Client: The target is the PhnB protein from Paenibacillus: MAISLNVYLVTDGNGREAVEFYRDVFNAEVLAIQTFGEGPSSPDHPIPPEAKDRIMHASLQIGGSVLMLSDTFPGMEHTIGNHITVTVNTDTADEATRIFNKLEVGGEVKMPIQETFWSPAYGSVTDKFGVQFQISCTPNNA

The starting nanobody, numbered sequentially, is: QVQLVESGGGLVQVGGSLRLSCVVSGSISMLPYMGWYRQAPGKRREMVADIARQGYKRYAGSVKGRFTISRDNAKKTSYLQMNNVKPEDTGVYYCRLLSAGDYWGQGTQVTVSS

Co-folded model of the target and the binder:
Amino acid sequence: MAISLNVYLVTDGNGREAVEFYRDVFNAEVLAIQTFGEGPSSPDHPIPPEAKDRIMHASLQIGGSVLMLSDTFPGMEHTIGNHITVTVNTDTADEATRIFNKLEVGGEVKMPIQETFWSPAYGSVTDKFGVQFQISCTPNNA
Amino acid sequence: QVQLVESGGGLVQVGGSLRLSCVVSGSISMLPYMGWYRQAPGKRREMVADIARQGYKRYAGSVKGRFTISRDNAKKTSYLQMNNVKPEDTGVYYCRLLSAGDYWGQGTQVTVSS
Repeated sequence: MAISLNVYLVTDGNGREAVEFYRDVFNAEVLAIQTFGEGPSSPDHPIPPEAKDRIMHASLQIGGSVLMLSDTFPGMEHTIGNHITVTVNTDTADEATRIFNKLEVGGEVKMPIQETFWSPAYGSVTDKFGVQFQISCTPNNA
Repeated sequence: QVQLVESGGGLVQVGGSLRLSCVVSGSISMLPYMGWYRQAPGKRREMVADIARQGYKRYAGSVKGRFTISRDNAKKTSYLQMNNVKPEDTGVYYCRLLSAGDYWGQGTQVTVSS
């Protein structure tokens, strides 16, 4: 089996919102989703009411890739870093722009989507979940 | 393709113990959620136990205190330790994996006899 990488996001109670957001942003298909509230509670660790809607696991098909995510359980430490970005590559500038415009809602634009000397549409944004993205129309490797 | 294969089922006397195993094979990089479900004759498939990436374990009320879920990530294996079994534990036990997709095994029969 060849080496591969996948994105696995850890959210802090807003995982359901993140699933719906990325479903819309990327026109993604939800391949799996389960919340803590969909099963019986553990006798050792009863589920607080505020955890019932937290995502135990979810996965979305985004083009040829799969994004997975889960929420922390309440009380677990969660820290958002700033040293990793997710690159999004599209075949057309229109698609890159559409994705960028959706990602920036509630987020922070680092570089507005624009033509560069290497891409007809490139931009950089941190979305409302703190996830850093670079969006690029990638015409080809040539 | 991902495959889940359950083993360890069979006949067990009331009050006895049995350990089920589920081995995951194929192109899968992570095992963030693994669960055990069962289906008794004439009943719907129900969740028995599961374990999430966060380490949280859940148990159906009918099995809590008697069953224990665990996993061995190096062996890509989930276990269900069934202790003090009862006749109502009879059924086909299915392993479930939620990862890139939602995967099920073919099931292993557990029969509790008096």

Consultant: Every structure and change in binding here is predicted rather than measured.

Client: True or false: with R53G, the binder no longer binds as well as the starting design.

Consultant: True, it is predicted to bind less well. Arg53, in the binder's CDR2 loop, lies against target Tyr8 and hydrogen-bonds to target Ser70. Glycine has no side chain to do either, which may explain why no reliable binding position emerges. The starting design remains our reference.

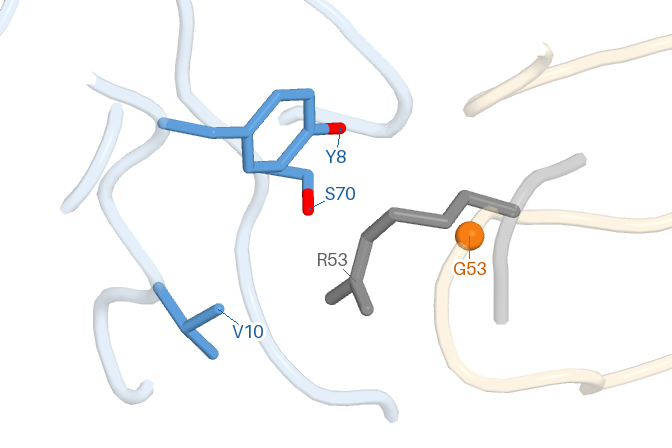
R53G, with the old side chain in gray, the new residue in orange, and target Tyr8, Val10 and Ser70 in blue. These views use one predicted model apiece and draw its polar contacts as dashes; only those that persist from model to model count as bonds in the text.

Client: Any binding benefit from Y59H?

Consultant: Yes, a predicted benefit. Binder Tyr59 only grazes the target loop around Pro40. His59 rests against that loop's Asp44 and hydrogen-bonds to it through both backbone and side chain. Binder Gly61 also gains backbone bonds to target Ser41 and Ser42. The smaller, polar ring probably lets the backbones meet. This becomes the reference.

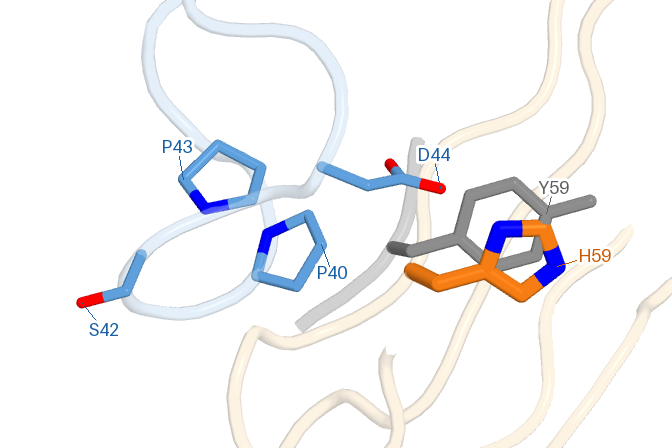
Y59H beside target Pro40, Ser42, Pro43 and Asp44.

Client: How would H59Y with D102N change the binder's engagement with the target?

Consultant: It weakens predicted engagement. Tyrosine gives up the hydrogen bonds to target Asp44, while binder residue 102 skims target Leu31 and Ala32 whether charged or neutral. Given the previous design, losing histidine is the likelier cause. The reference stands.

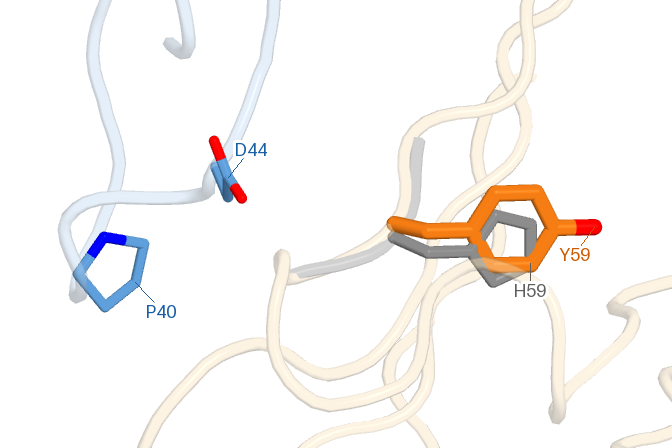
H59Y beside target Pro40 and Asp44.

Client: Quick sanity check on D50E with Y56L: gain, loss, or wash?

Consultant: A computed gain. Binder Asp50 hardly reaches the target, whereas the longer glutamate meets target Pro40 and Met56. Binder Leu56 keeps tyrosine's contact with target Phe36 but drops those with Ile47 and Phe73, along with a hydrogen bond to the His45 backbone. Glutamate's reach may outweigh those losses, though neither mutation appears alone. Both enter the reference.

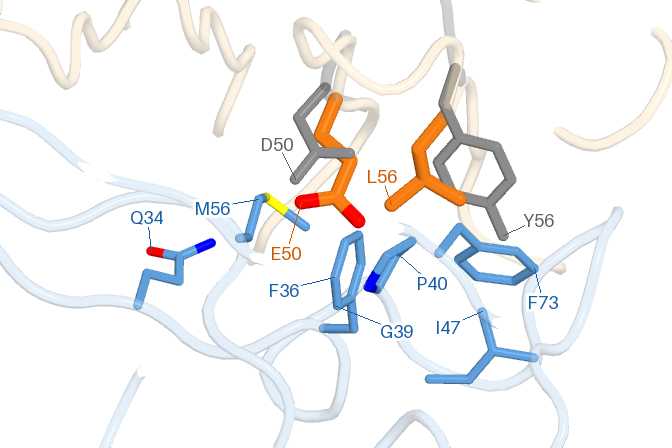
D50E and Y56L among target Phe36, Pro40, Ile47, Met56 and Phe73.

Client: True or false: with Q54L and L98D, the binder falls short of the reference.

Consultant: True, predicted binding is far weaker, with no dependable pose. In the reference, binder Gln54 hydrogen-bonds to the target backbone at Met56 and Asp71, which a leucine side chain cannot do. Binder Leu98, in CDR3, leans on target Gln34 and His57, where aspartate might bury a charge. Either could be responsible, and neither is kept.

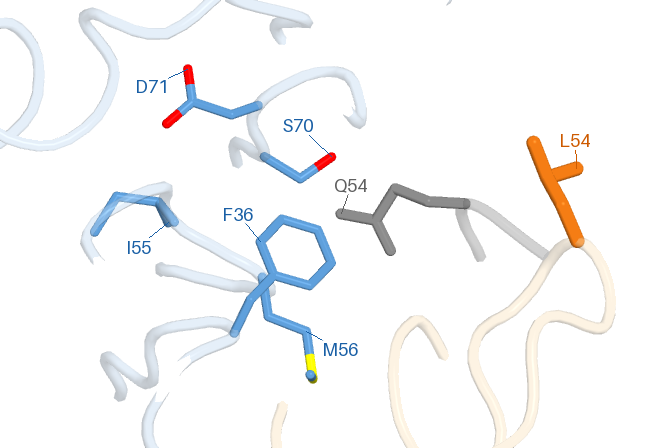
Q54L laid onto the reference pose, near target Phe36, Met56 and Asp71.

Client: Any binding benefit from P32V with Y33N?

Consultant: None. The pair is a large predicted liability. In the reference's CDR1, Pro32 sits against target Tyr8 and His57, while Tyr33 covers target Gln34 and Met56 and hydrogen-bonds to Gln34. The variant cannot be placed with confidence. Plausibly, valine loosens the loop or asparagine leaves too much surface uncovered.

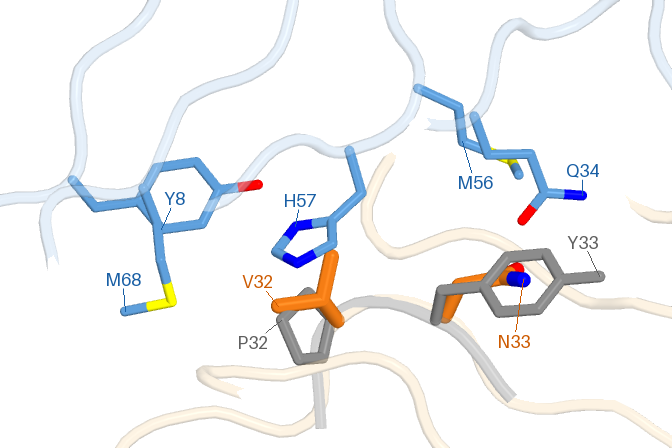
P32V and Y33N near target Tyr8, Gln34, Met56 and His57.

Client: How would Y33G with R58H change engagement?

Consultant: It greatly weakens modelled engagement and leaves the pose uncertain. Glycine removes the ring covering target Gln34 and Met56. Binder Arg58 hydrogen-bonds to the backbone of target Phe36 and stretches along Pro40, Pro43, His45 and Ile47, a span histidine is probably too short for. The two effects cannot be separated.

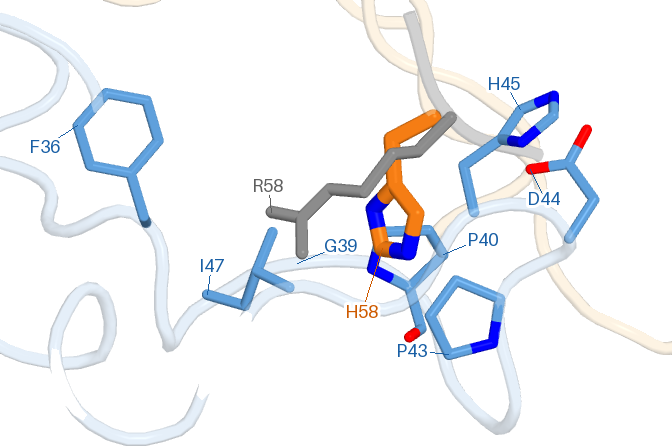
R58H laid onto the reference pose, near target Phe36, Pro40, Pro43, His45 and Ile47.

Client: Quick check on S29D with P32W: gain, loss, or wash?

Consultant: A large predicted loss. Binder Ser29 only brushes target Asn6, whereas Pro32 fits against target Tyr8 and His57. Tryptophan may be too bulky there, but with no trustworthy complex to inspect, the added charge at 29 remains a suspect too.

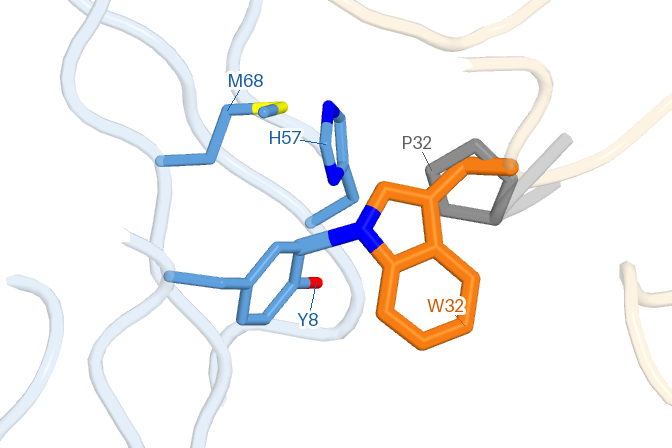
P32W near target Tyr8, His57 and Met68.

Client: True or false: with Y33S and D102E, the binder no longer matches the reference.

Consultant: True, it is expected to bind much less well, and no convincing pose appears. Serine keeps a hydroxyl but lacks the ring that reaches target Gln34 and Met56. Binder Asp102 is only just in touch with target Leu31 and Ala32, and glutamate preserves its charge, so I suspect position 33, although this pair cannot prove it.

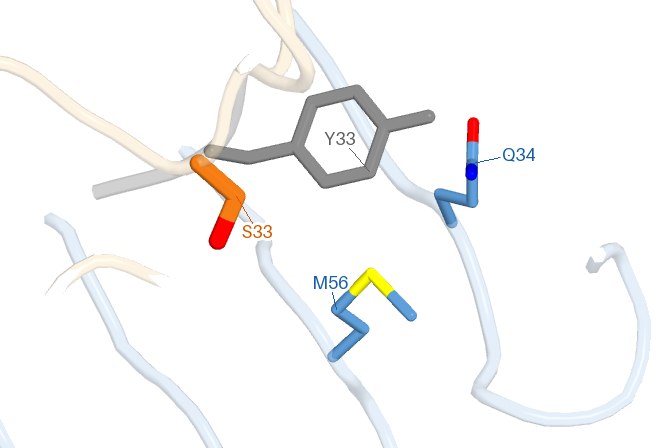
Y33S laid onto the reference pose, beside target Gln34 and Met56.

Client: Any binding benefit from R53L with R58F?

Consultant: None; predicted binding falls sharply. Binder Leu53 still touches target Tyr8 but loses arginine's hydrogen bonds to Tyr8 and Ser70. Binder Phe58 finds hydrophobic partners in target Phe36, Ile47, Met56 and Phe73, yet gives up the Phe36 backbone bond and the contacts with Pro40, Pro43 and His45. Greasy contact apparently cannot replace what the arginines supply together.

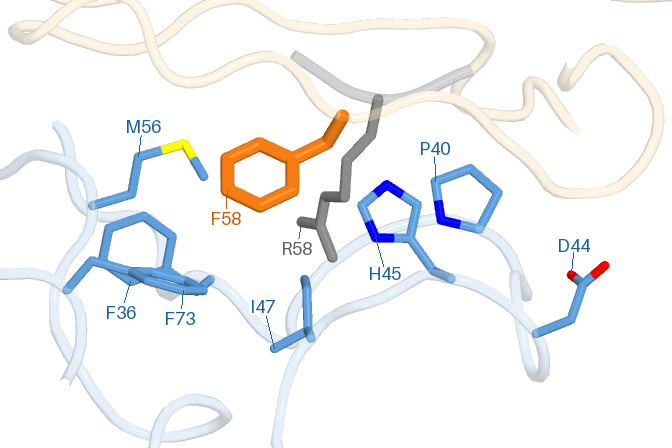
R58F among target Phe36, Pro40, His45, Ile47, Met56 and Phe73.

Client: How would E50D with H59Y change engagement?

Consultant: It weakens computed engagement. Both restore starting residues. The shorter binder Asp50 draws back from target Pro40 and Met56, and Tyr59 loses the hydrogen bonds to target Asp44. Binder Arg58 also loses contacts along that loop, suggesting these neighbours support one another. The reference keeps Glu50 and His59.

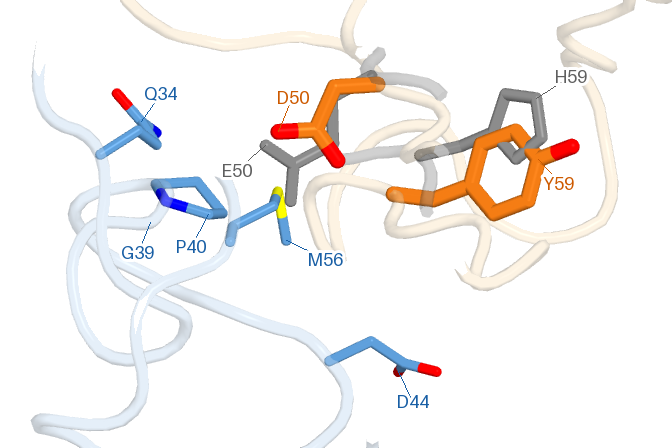
E50D and H59Y near target Gln34, Pro40, Asp44 and Met56.

Client: P32H with Y33F: gain, loss, or wash?

Consultant: A heavy predicted loss, with the binder's placement unresolved. Phenylalanine keeps the ring at 33 but has no hydroxyl to offer target Gln34. Histidine puts a larger, polar group where proline meets target Tyr8 and His57. The damage cannot be assigned to the missing hydroxyl alone.

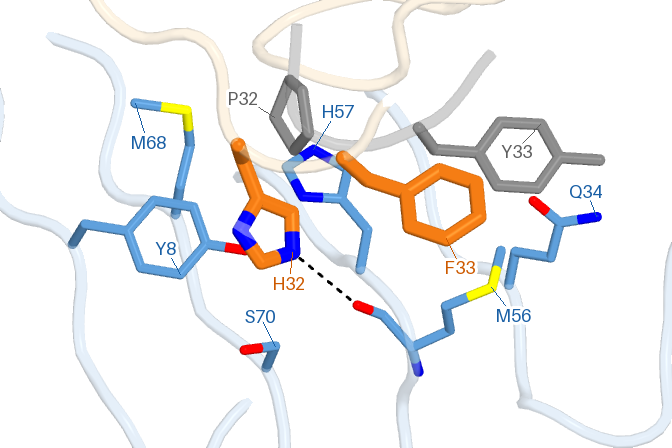
P32H and Y33F near target Tyr8, Gln34, Met56 and His57.

Client: True or false: with Y33W alone, the binder binds less well than the reference.

Consultant: True, and by a wide predicted margin. No reliable pose survives, even though tryptophan is aromatic and can donate a hydrogen bond. This isolates binder position 33, and I infer that the space beside target Gln34 and Met56 suits tyrosine's particular size and shape. Tyr33 stays.

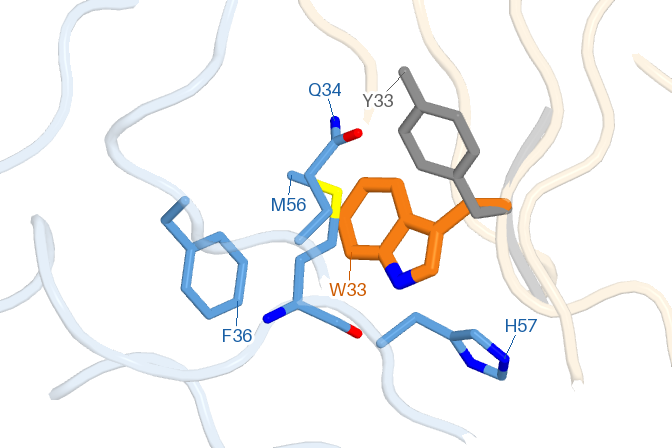
Y33W laid onto the reference pose, near target Gln34, Phe36, Met56 and His57.

Client: Any binding benefit from S29M with Q54Y?

Consultant: Yes, a modelled benefit. Where serine scarcely meets target Asn6, binder Met29 settles against both Asn6 and Met68. Binder Tyr54 retains glutamine's contact with target Phe36 and a bond to the Asp71 backbone, loses the Met56 backbone bond, and adds Thr72, Phe73 and Met76. Broader packing seems to pay, although binder Tyr33 loses its hydrogen bond to target Gln34. Both mutations join the reference, their separate shares unknown.

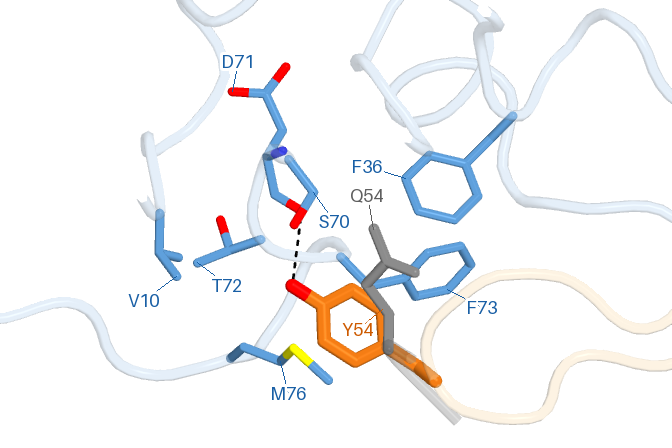
Q54Y among target Phe36, Asp71, Thr72, Phe73 and Met76.

Client: How would H59Y on its own change engagement now?

Consultant: It greatly weakens predicted engagement. Tyrosine keeps the backbone bonds and packing with target Asp44, but histidine's side-chain hydrogen bond disappears, and binder Arg58 loses touch with target Pro43 and His45. That points to a role for the histidine ring itself, though these modest changes do not fully explain so large a drop. His59 stays.

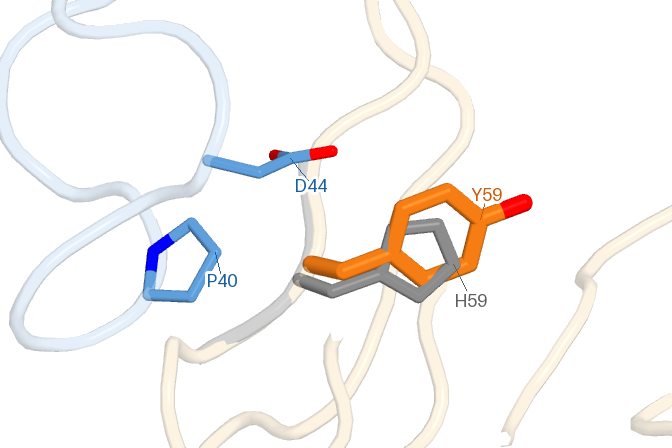
H59Y next to target Pro40 and Asp44.

Client: Quick sanity check on R58I with A100R: gain, loss, or wash?

Consultant: A large computed loss, with no credible docking arrangement. Isoleucine lacks arginine's reach along the target loop and its side-chain bond to the target Phe36 backbone. Binder Ala100 nestles against target Val66 while its backbone bonds to target Ser59, so arginine might crowd that spot. Either could do the harm, and both are dropped.

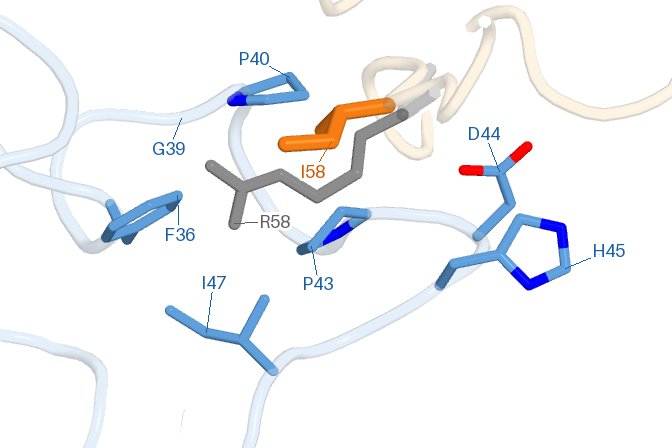
R58I laid onto the reference pose, near target Phe36, Pro40, Pro43, His45 and Ile47.

Client: Which design is best overall?

Consultant: The one carrying S29M, D50E, Q54Y, Y56L and Y59H. It is predicted to bind far better than the start, with a confidently modelled interface: QVQLVESGGGLVQVGGSLRLSCVVSGSIMMLPYMGWYRQAPGKRREMVAEIARYGLKRHAGSVKGRFTISRDNAKKTSYLQMNNVKPEDTGVYYCRLLSAGDYWGQGTQVTVSS

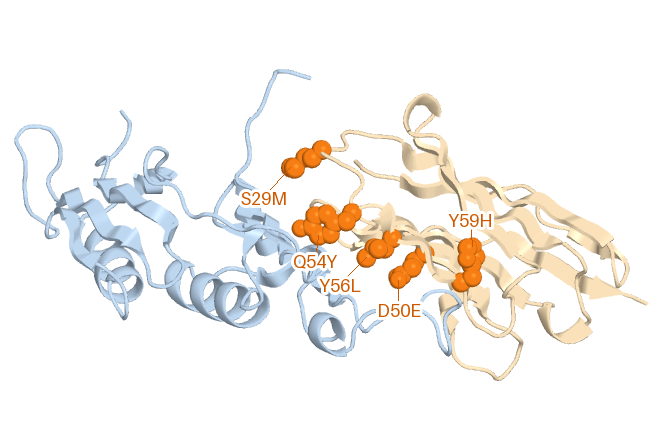
The final complex, with the target pale blue, the binder pale orange and side chains that differ from the start as orange spheres.

Client: What does this target want from a binder?

Consultant: The predictions favor polar anchors surrounded by close packing. Single mutations give the clearest evidence: histidine at binder position 59 to hydrogen-bond with target Asp44, tyrosine at 33 to fit against target Gln34 and Met56, and arginine at 53 to reach target Tyr8 and Ser70.

Paired mutations suggest the rest. They favor a long hydrogen-bond donor, Arg58, along the target loop from Phe36 to Ile47. They also favor binder Glu50 with Leu56, meeting target Pro40 and Phe36, and binder Met29 with Tyr54, extending the packing toward target Met68 and Phe73. Binder Pro32, Leu98 and Ala100 look worth keeping, though none changes alone.

The predictions argue against restoring tyrosine at 59, making both arginines hydrophobic, or substituting Tyr33, even with another aromatic. More tentatively, they disfavor bulk at 32 and charge at 98 or 100.